# Side-chain swaps in a minibinder against a Nonomuraea YCII-related domain-containing protein

Target, a YCII-related domain-containing protein from Nonomuraea (possibly one domain of it): MKYAMLIYGDDKLWEQATPEQAEQTRAAHERFIAMLSQRGAFLGGDALAGSRETVSLRKKDGHVLRTDGPYLETVEHLGGFYLIEAENLDEAIGYAKACPEQIVEVRPVVEYQE

Starting minibinder, 86 residues: MTKQEIAEELILSILNDDLGFPSPEAGEAALAELREEDPIAYDIIVDGYGKVVAEEKLEELGFTEEEMEEIMESFLERLEERLDAQ

This is the structural model for those sequences.
Amino acid sequence: MKYAMLIYGDDKLWEQATPEQAEQTRAAHERFIAMLSQRGAFLGGDALAGSRETVSLRKKDGHVLRTDGPYLETVEHLGGFYLIEAENLDEAIGYAKACPEQIVEVRPVVEYQE
Amino acid sequence: MTKQEIAEELILSILNDDLGFPSPEAGEAALAELREEDPIAYDIIVDGYGKVVAEEKLEELGFTEEEMEEIMESFLERLEERLDAQ
């Protein structure tokens, strides 16, 4: 079964990272991806740019409304994601606990059977 | 260094450097708690993450695949012994 791992964080903390801290984070994610891949669990993932680079669109009554910035005003913003293969939610949570990030949402991906 | 001694050094390095605990003792306590509370996550972290990190370090040192397998078995055994002592 497929699960989304959604990673959140504070843009300020990410902007304040030293080059050494940023490299340590990148390397930790590379090892996490290697572990996922070795177990057949890695389906995809990437880091996202800061929330200020978000463009939000809302469609209503035949109109498209555009806002620069995230849809929700929060301290912690979506900063990255993984798509993983796991047998069940307990295993998906186990992968999330192994993730080198502090704030992770785990959500099943909707599967449509024919 | 014996394969057992290498395994011990590997445990300490992973706990301090790769998992980022402030001391090996803090890391052992956290993993012992995880082993009891979430054995699936424990297996993923130790068997999965630990193997990836350990293989990278052993490969840099020039060990063969057979040597790495033996050291990895000792690594898992030694880690379990440390956690049982918590």

The site lay mainly on two helical stretches of the target, from Ala28 to Arg39 and from Asp90 to Ala98. Target Phe32, Met35, Gly94, Tyr95 and Ala98 offered a largely nonpolar surface, bordered by the charged Arg31, Arg39, Glu91 and Lys97. The starting binder laid its third helix across this surface and reached Arg31 from its first helix as well.

All structures and outcomes described here are a model's predictions, plausible but never checked by experiment. Each mutant was built on and compared with the baseline, meaning the best design up to that point, and every swap was in the binder.

## Glutamine in place of Val52

This swap was predicted to destabilize the complex severely. Val52, on helix 3, had rested against target Arg31 and Met35, and with glutamine there the model could no longer place the binder reliably. A longer, polar side chain probably suited the methionine and the hydrocarbon stem of the arginine poorly. The starting design remained the baseline.

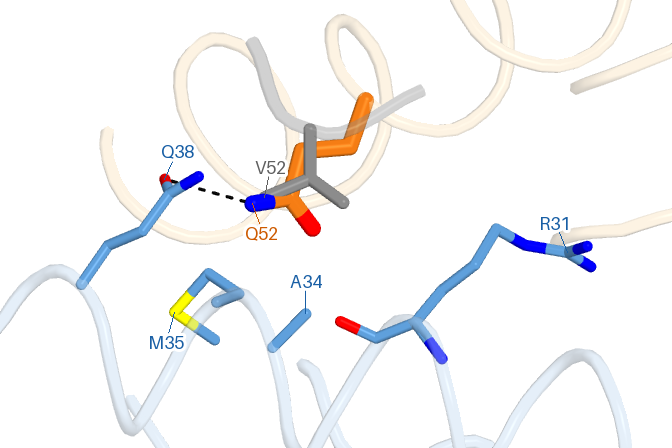
Glutamine in place of Val52 near target Arg31, Met35 and Gln38, with the old side chain gray, the new one orange and target residues blue. These views use one predicted model apiece and draw its polar contacts as dashes; a bond that most other predictions lack is treated as absent in the text.

## Leucine in place of Ile44

The Leu44 mutant ranked far lower and was dropped. From helix 3, Ile44 had nestled against target Met35, Gly94 and Tyr95, whereas the mutant had no dependable binding mode. Leucine is equally large and similarly hydrophobic but branches one carbon farther out, which suggests that shape mattered here.

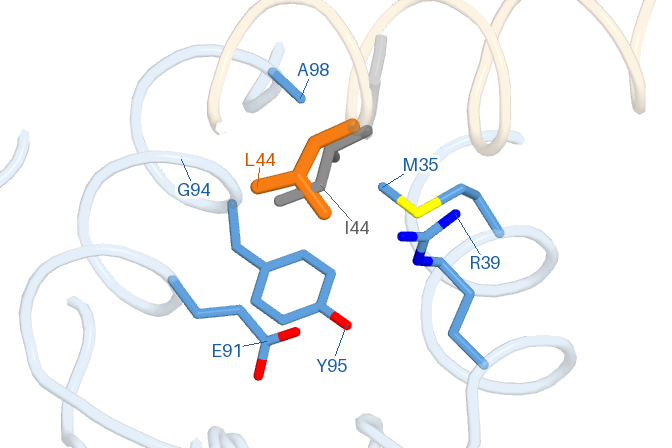
Leucine in place of Ile44, laid onto the earlier design's pose beside target Met35, Gly94 and Tyr95.

## Glutamine in place of Ala41

Glutamine at this helix 3 position was predicted to be harmful. It kept alanine's contact with target Lys97 and added a hydrogen bond to the backbone of target Gly94. Elsewhere, however, binder Asp43 lost its salt bridge to target Arg39, and binder Ile45 and Val52 came away from target Ala98 and Arg31, respectively. Making room for the larger residue may have shifted the helix. Alanine stayed.

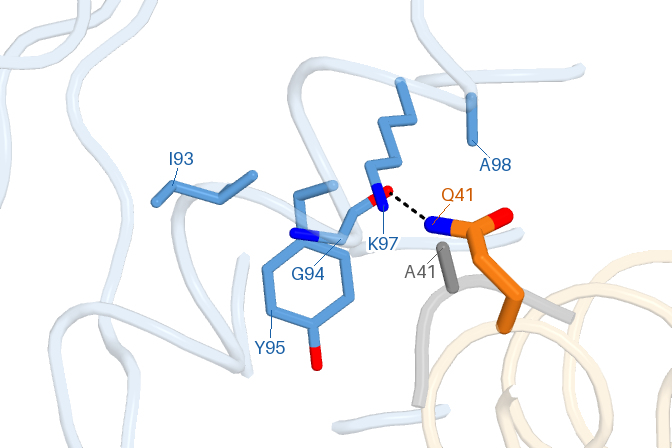
Glutamine in place of Ala41, with target Gly94, Lys97 and Ala98.

## Isoleucine in place of Leu19

With isoleucine at this spot on helix 1, the design ranked higher and became the baseline. Leucine had made no lasting target contact, and isoleucine only grazed target Gln102. Other binder residues gained more: Asp18 settled against target Ala28, and Glu55 hydrogen-bonded to target Gln38, although Lys57 also came near the similarly charged target Arg31. The benefit was probably indirect, through a small change in how the binder sat.

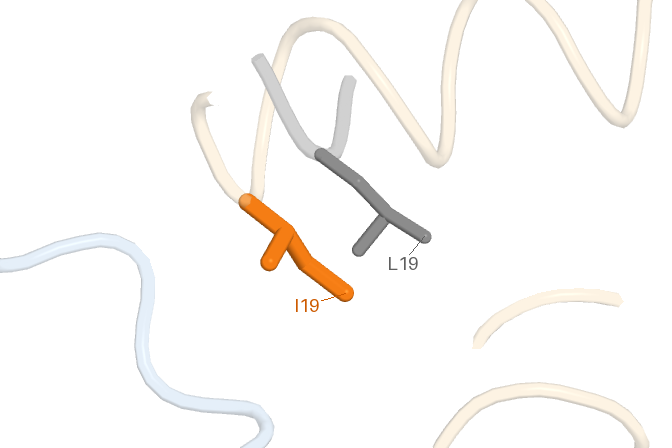
Isoleucine in place of Leu19, with the old binder laid onto the new pose and no target residue near enough to draw.

## Tyrosine in place of Lys51

The model predicted this helix 3 swap to be very harmful, and lysine was retained. Tyrosine leaned on target Gln38, which lysine had only brushed. Meanwhile, binder Asp18 left target Ala28, binder Ile45 left target Lys97, and binder Tyr49 lost the hydrogen bond it had been making to the backbone of target Ala28. A closer local contact apparently came at the expense of the wider fit.

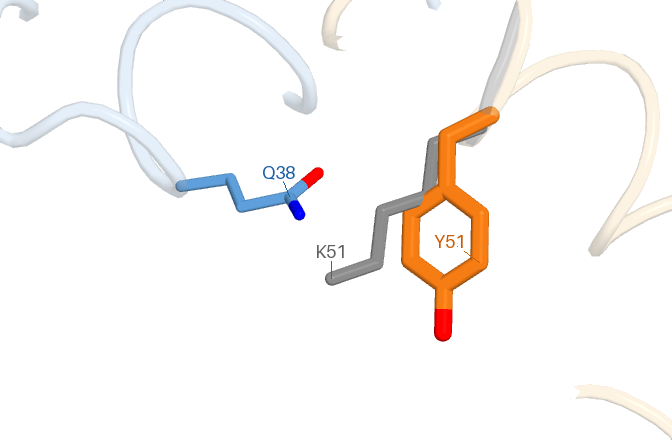
Tyrosine in place of Lys51, next to target Gln38.

## Leucine in place of Ala41, glutamate in place of Ile44 and aspartate in place of Ile45

Together, these swaps ranked far below the baseline and were discarded. The original helix 3 residues had covered target Met35, Gly94, Tyr95, Lys97 and Ala98, and the mutant could not be docked with confidence. Burying carboxylates on a nonpolar surface costs them their water, which is a likely explanation, though no single swap could be blamed.

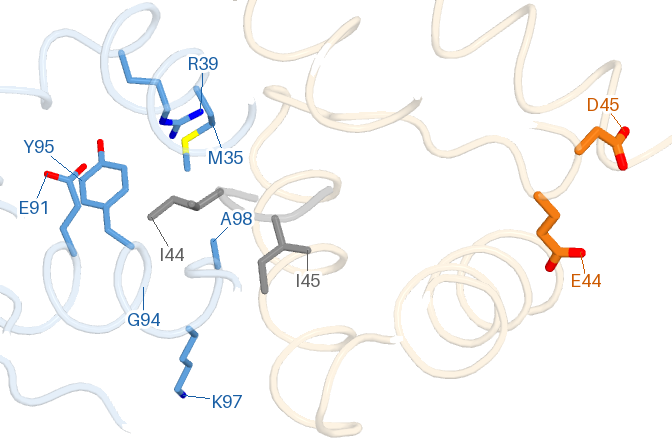
Glutamate in place of Ile44 and aspartate in place of Ile45, laid onto the earlier design's pose near target Met35, Tyr95, Lys97 and Ala98.

## Tyrosine in place of Phe21

This swap was predicted to be harmless but brought no clear gain, so the baseline did not change. Position 21 lay in a binder loop, where neither ring held a steady contact with the target. The added hydroxyl seemed to have nothing to engage across the interface.

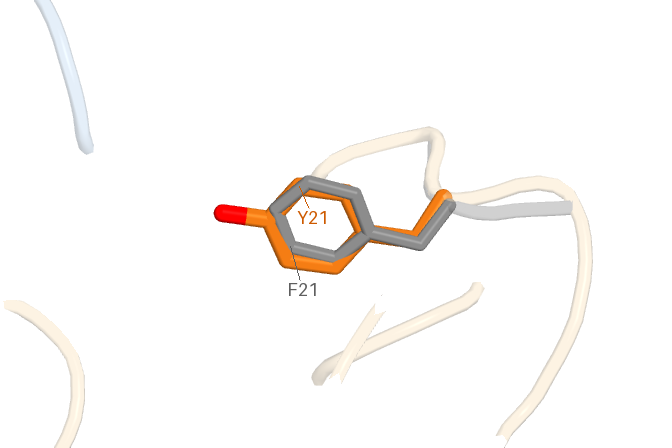
Tyrosine in place of Phe21, with no target residue within drawing distance.

## Phenylalanine in place of Ile14

Phenylalanine here was predicted to destabilize the complex greatly and was not kept. Ile14, on helix 1, had lightly touched target Arg31, while the ring found no stable partner on the target. Binder Asp18 lost both its salt bridge to target Arg31 and its contact with target Ala28, and binder Tyr49 lost its hydrogen bond to that alanine's backbone. These neighboring losses probably mattered more than the faint contact at position 14.

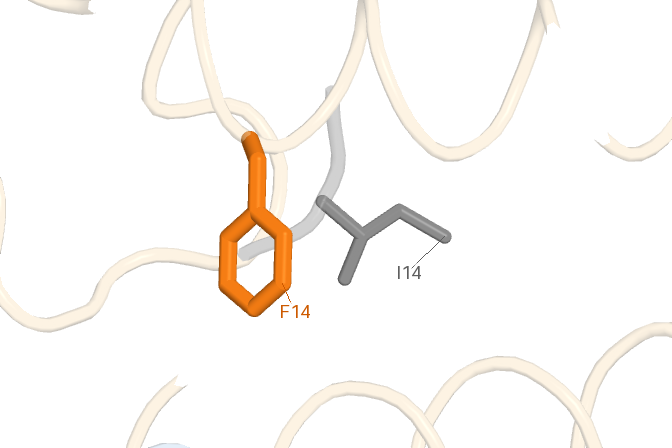
Phenylalanine in place of Ile14, with the old binder laid onto the new pose and no target residue close enough to show.

## Glutamate in place of Tyr49

The Glu49 mutant ranked much lower, and tyrosine stayed. On helix 3, Tyr49 had lain against target Arg31 and Phe32 while hydrogen-bonding to the backbone of target Ala28. With glutamate, the binder's position became uncertain. A carboxylate offers neither a broad ring nor a hydrogen-bond donor, so it presumably could do neither job, even with an arginine nearby.

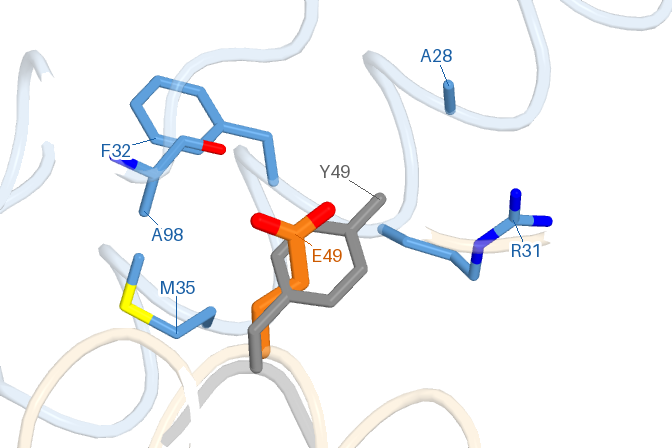
Glutamate in place of Tyr49, among target Ala28, Arg31 and Phe32.

## Arginine in place of Ile45, leucine in place of Tyr49 and tryptophan in place of Val52

This combination was predicted to be very harmful and was set aside. In the baseline, binder Ile45 had met target Lys97 and Ala98, Tyr49 had met target Ala28, Arg31 and Phe32, and Val52 had met target Arg31, Ala34 and Met35. No trustworthy arrangement emerged for the mutant. Added charge, a missing ring and extra bulk on the contact face of helix 3 could each have contributed.

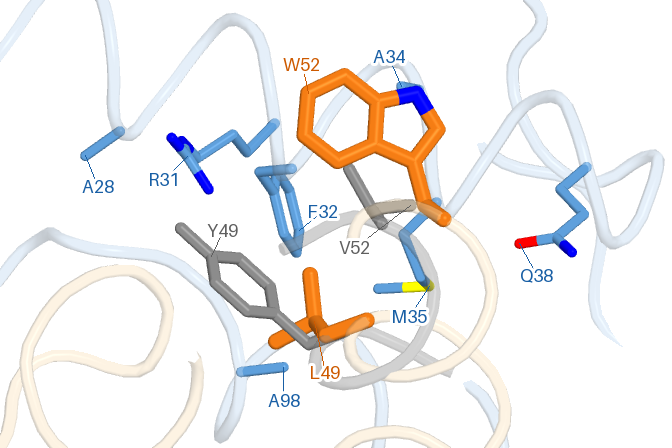
Leucine in place of Tyr49 and tryptophan in place of Val52, with target Arg31, Phe32, Ala34 and Met35.

## Tyrosine in place of Phe21, glutamate in place of Asp43 and isoleucine in place of Val53

These swaps were jointly predicted to stabilize the complex, and all three entered the baseline. Loop residue 21 still had no steady target contact. On helix 3, Glu43 preserved aspartate's salt bridge to target Arg39, and Ile53 skimmed target Arg31 as valine had, so the contacts did not explain the gain. Since Tyr21 alone had been neutral, the benefit may have come from the longer side chains at 43 or 53, or from the combination.

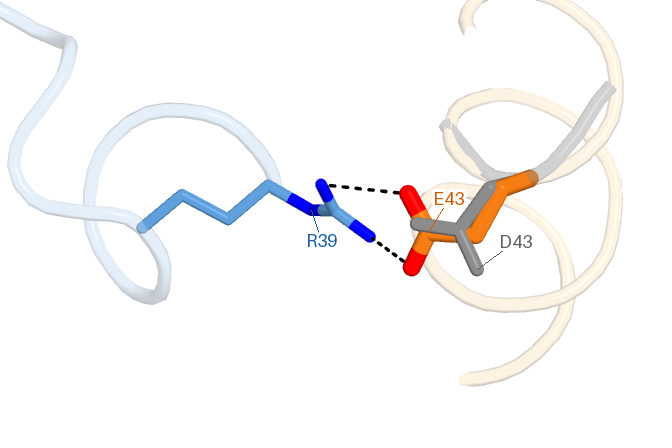
Glutamate in place of Asp43, beside target Arg39.

## Isoleucine in place of Asp17, lysine in place of Ile40 and glycine in place of Val52

The triple mutant ranked far lower and went no further. Binder Asp17 had made no steady target contact, Ile40 had rested on target Glu91, and Val52 had covered target Arg31, Ala34 and Met35. After the swaps, the model found no convincing placement. Glycine removes side-chain packing and tends to loosen helices, making it a reasonable suspect, but it was not tested alone.

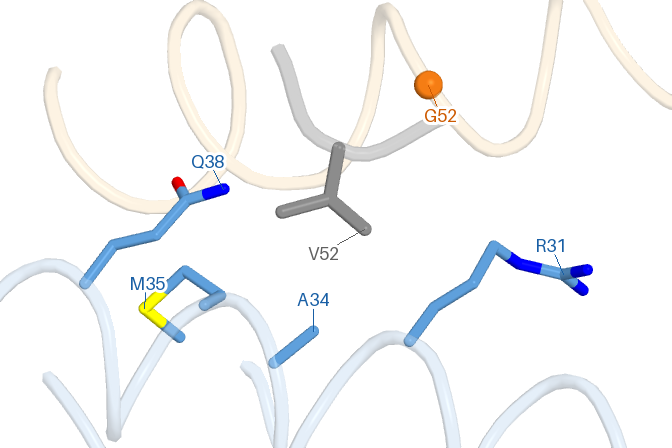
Glycine in place of Val52, facing target Arg31, Ala34 and Met35.

## Arginine in place of Ile40

Arginine near the start of helix 3 ranked about level with the baseline, which kept isoleucine. Both side chains lay against target Glu91, and no salt bridge appeared despite the opposite charges. This position seemed tolerant, perhaps because arginine's hydrocarbon stem could stand in for isoleucine.

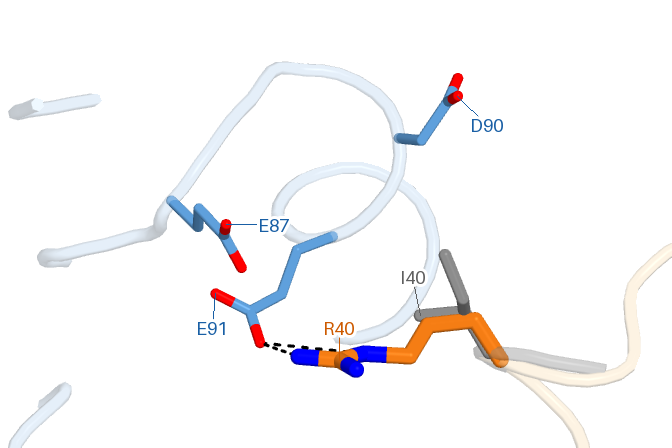
Arginine in place of Ile40, near target Glu87, Asp90 and Glu91.

## Glutamate in place of Asp18

Lengthening this helix 1 acid was predicted to destabilize the complex strongly. Asp18 had sat against target Ala28 and formed a salt bridge with target Arg31, whereas glutamate made only glancing contact with the arginine. Binder Ile19, which by now rested on target Ala98, lost that contact too. The charge was the same, so the extra methylene probably put the carboxylate out of position. Aspartate was retained.

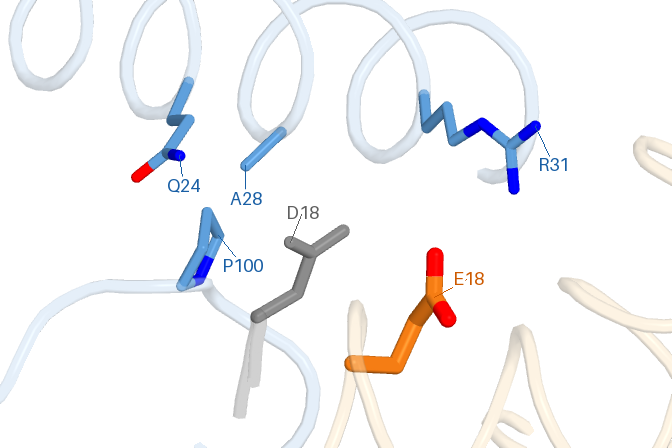
Glutamate in place of Asp18, with target Ala28, Arg31 and Pro100.

## Serine in place of Ala30

This helix 2 swap was predicted to be helpful and was carried into the baseline. Neither alanine nor serine had a persistent target contact, but binder Ile14 now packed against target Arg31. Serine may have adjusted how the binder's helices sat together, though the contacts did not reveal how.

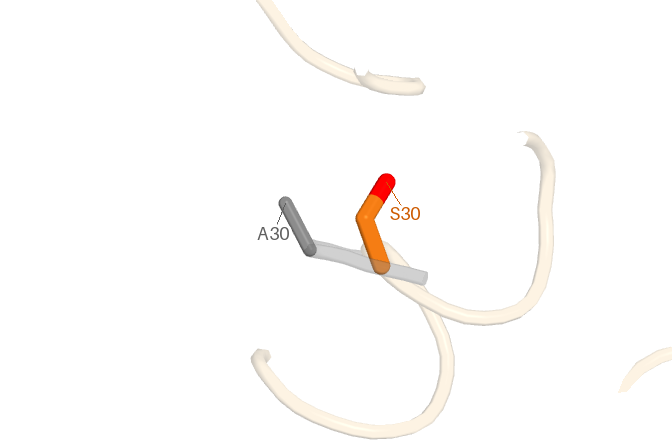
Serine in place of Ala30, with no target residue near enough to appear.

## Tyrosine in place of Ile14

The Tyr14 mutant ranked about the same as the baseline and was not adopted. Tyrosine lay against target Arg31, as isoleucine had. The earlier phenylalanine result therefore could not be read as a general intolerance of rings. Either the hydroxyl or the intervening changes to the baseline might account for the difference.

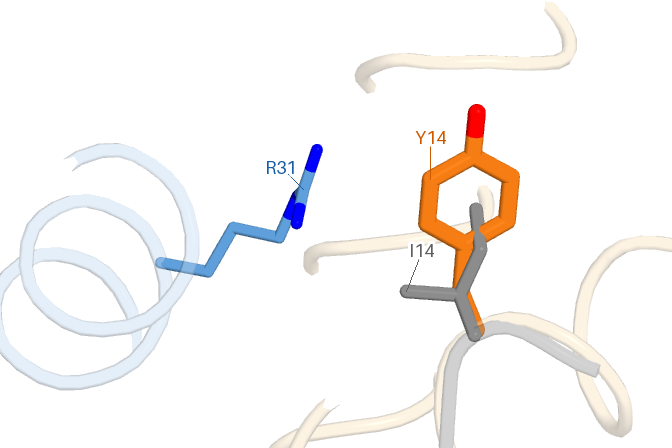
Tyrosine in place of Ile14, alongside target Arg31.

## Isoleucine in place of Asp17, tyrosine in place of Lys51 and lysine in place of Met68

This set ranked much lower, leaving the baseline unchanged. Positions 17 and 68, on helices 1 and 4, had no steady target contact before or after, and Tyr51 gave up lysine's light touch on target Gln38. Binder Tyr49 gained contact with target Ala98, but binder Ile14 left target Arg31 and binder Glu55 lost its hydrogen bond to Gln38. Tyr51 alone had been predicted to be very harmful on an earlier baseline, so it plausibly contributed, although the other swaps could not be cleared.

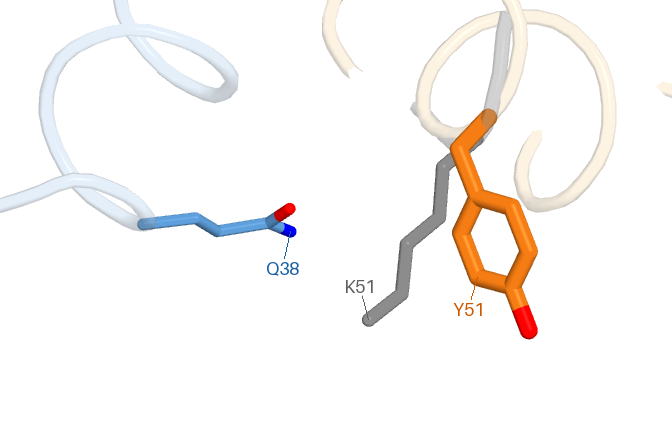
Tyrosine in place of Lys51, shown with target Gln38.

## Methionine in place of Ile14, leucine in place of Ile19 and alanine in place of Val52

The three swaps were predicted to destabilize the complex and were not kept. On helix 1, Met14 and Leu19 maintained the contacts with target Arg31 and Ala98, respectively. Ala52 still reached target Met35 but no longer Arg31 or Ala34, while binder Glu56 gained packing against Arg31. Reduced coverage at 52 may have been costly, but the mutant also reversed the earlier favorable swap at 19, so the cause remained open.

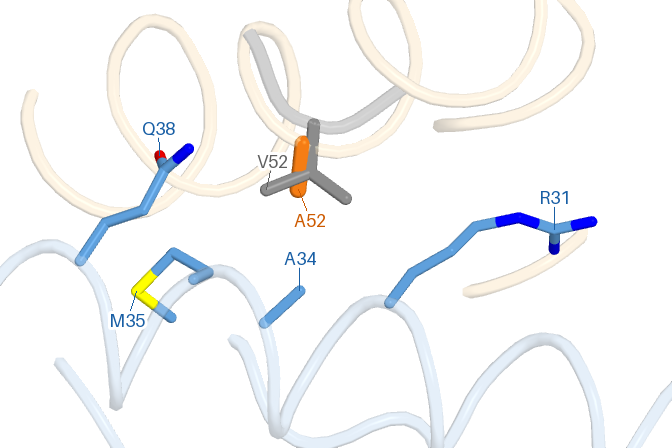
Alanine in place of Val52, opposite target Arg31, Ala34 and Met35.

## Tryptophan in place of Ile19, tryptophan in place of Asp38 and glutamine in place of Lys51

This mutant was predicted to be very harmful, and the baseline stood. Trp19 kept the contact with target Ala98 and added a hydrogen bond to the backbone of target Cys99. In the loop before helix 3, Trp38 lay against target Ile93 and Lys97 but forfeited aspartate's salt bridge to the lysine. Gln51, like Lys51, hardly reached target Gln38.

Elsewhere, binder Ala41 gained contact with target Gly94, while binder Ile14 and Ile45 parted from target Arg31 and Lys97, respectively. The lost charge pair and displacement by the bulky rings were both possible causes.

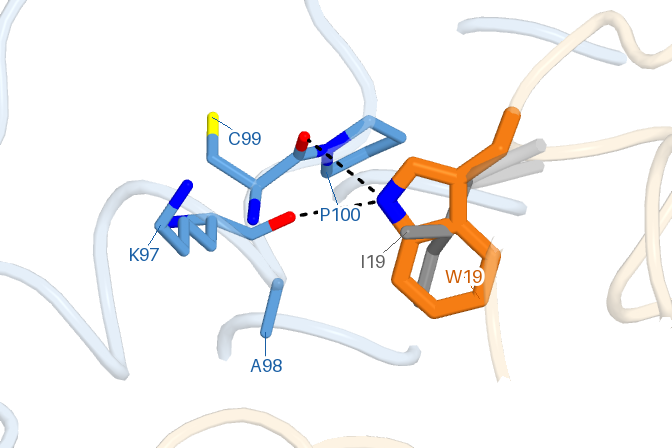
Tryptophan in place of Ile19, near target Lys97, Ala98, Cys99 and Pro100.

## The resulting design

The best design overall was the baseline established by the Ser30 mutant: MTKQEIAEELILSILNDDIGYPSPEAGEASLAELREEDPIAYEIIVDGYGKVIAEEKLEELGFTEEEMEEIMESFLERLEERLDAQ

It carried isoleucine in place of Leu19, tyrosine in place of Phe21, serine in place of Ala30, glutamate in place of Asp43 and isoleucine in place of Val53. It ranked far higher than the start, and its interface was predicted with confidence. The retained swaps lay at the edge of the interface or away from it, leaving the central residues unchanged.

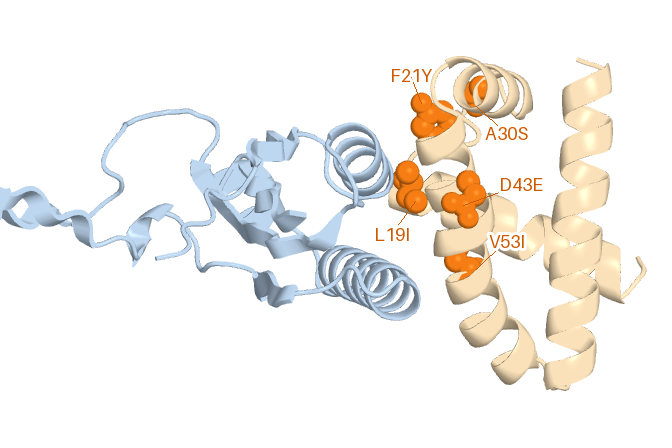
The whole final complex, with the target pale blue, the binder pale orange and side chains that differ from the start as orange spheres.

## What this target wants from a binder

The predictions favored a helix with a closely fitted nonpolar face. Binder Ile44 covered target Met35, Gly94 and Tyr95, where even leucine was strongly disfavored. Binder Tyr49 supplied a ring for target Arg31 and Phe32 and a hydrogen bond to the backbone of Ala28. Compact, branched Val52 fitted target Arg31, Ala34 and Met35. A small residue at binder position 41 and a hydrophobic one at 45 completed the face against target Lys97 and Ala98, although 45 was never changed alone.

Around that face, the favored designs paired acids with the target's basic residues: binder Asp18 and Glu56 with Arg31, Asp38 with Lys97, and Glu43 with Arg39. Binder Glu55 added a hydrogen bond to target Gln38. Position 18 called for the short aspartate, whereas either acid made the bridge at 43. From helix 1, Ile14 and Ile19 added nonpolar contact with target Arg31 and Ala98. There was some latitude at binder positions 21 and 40, and for tyrosine at 14.

The predictions argued against polar or charged residues on the nonpolar face, changes of size at 52, tyrosine at 51 and, in the setting tested, phenylalanine at 14. A new hydrogen bond or a larger local contact often came with losses elsewhere and a lower rank, so the modelled interface favored modest peripheral swaps that preserved the fit of the whole binder.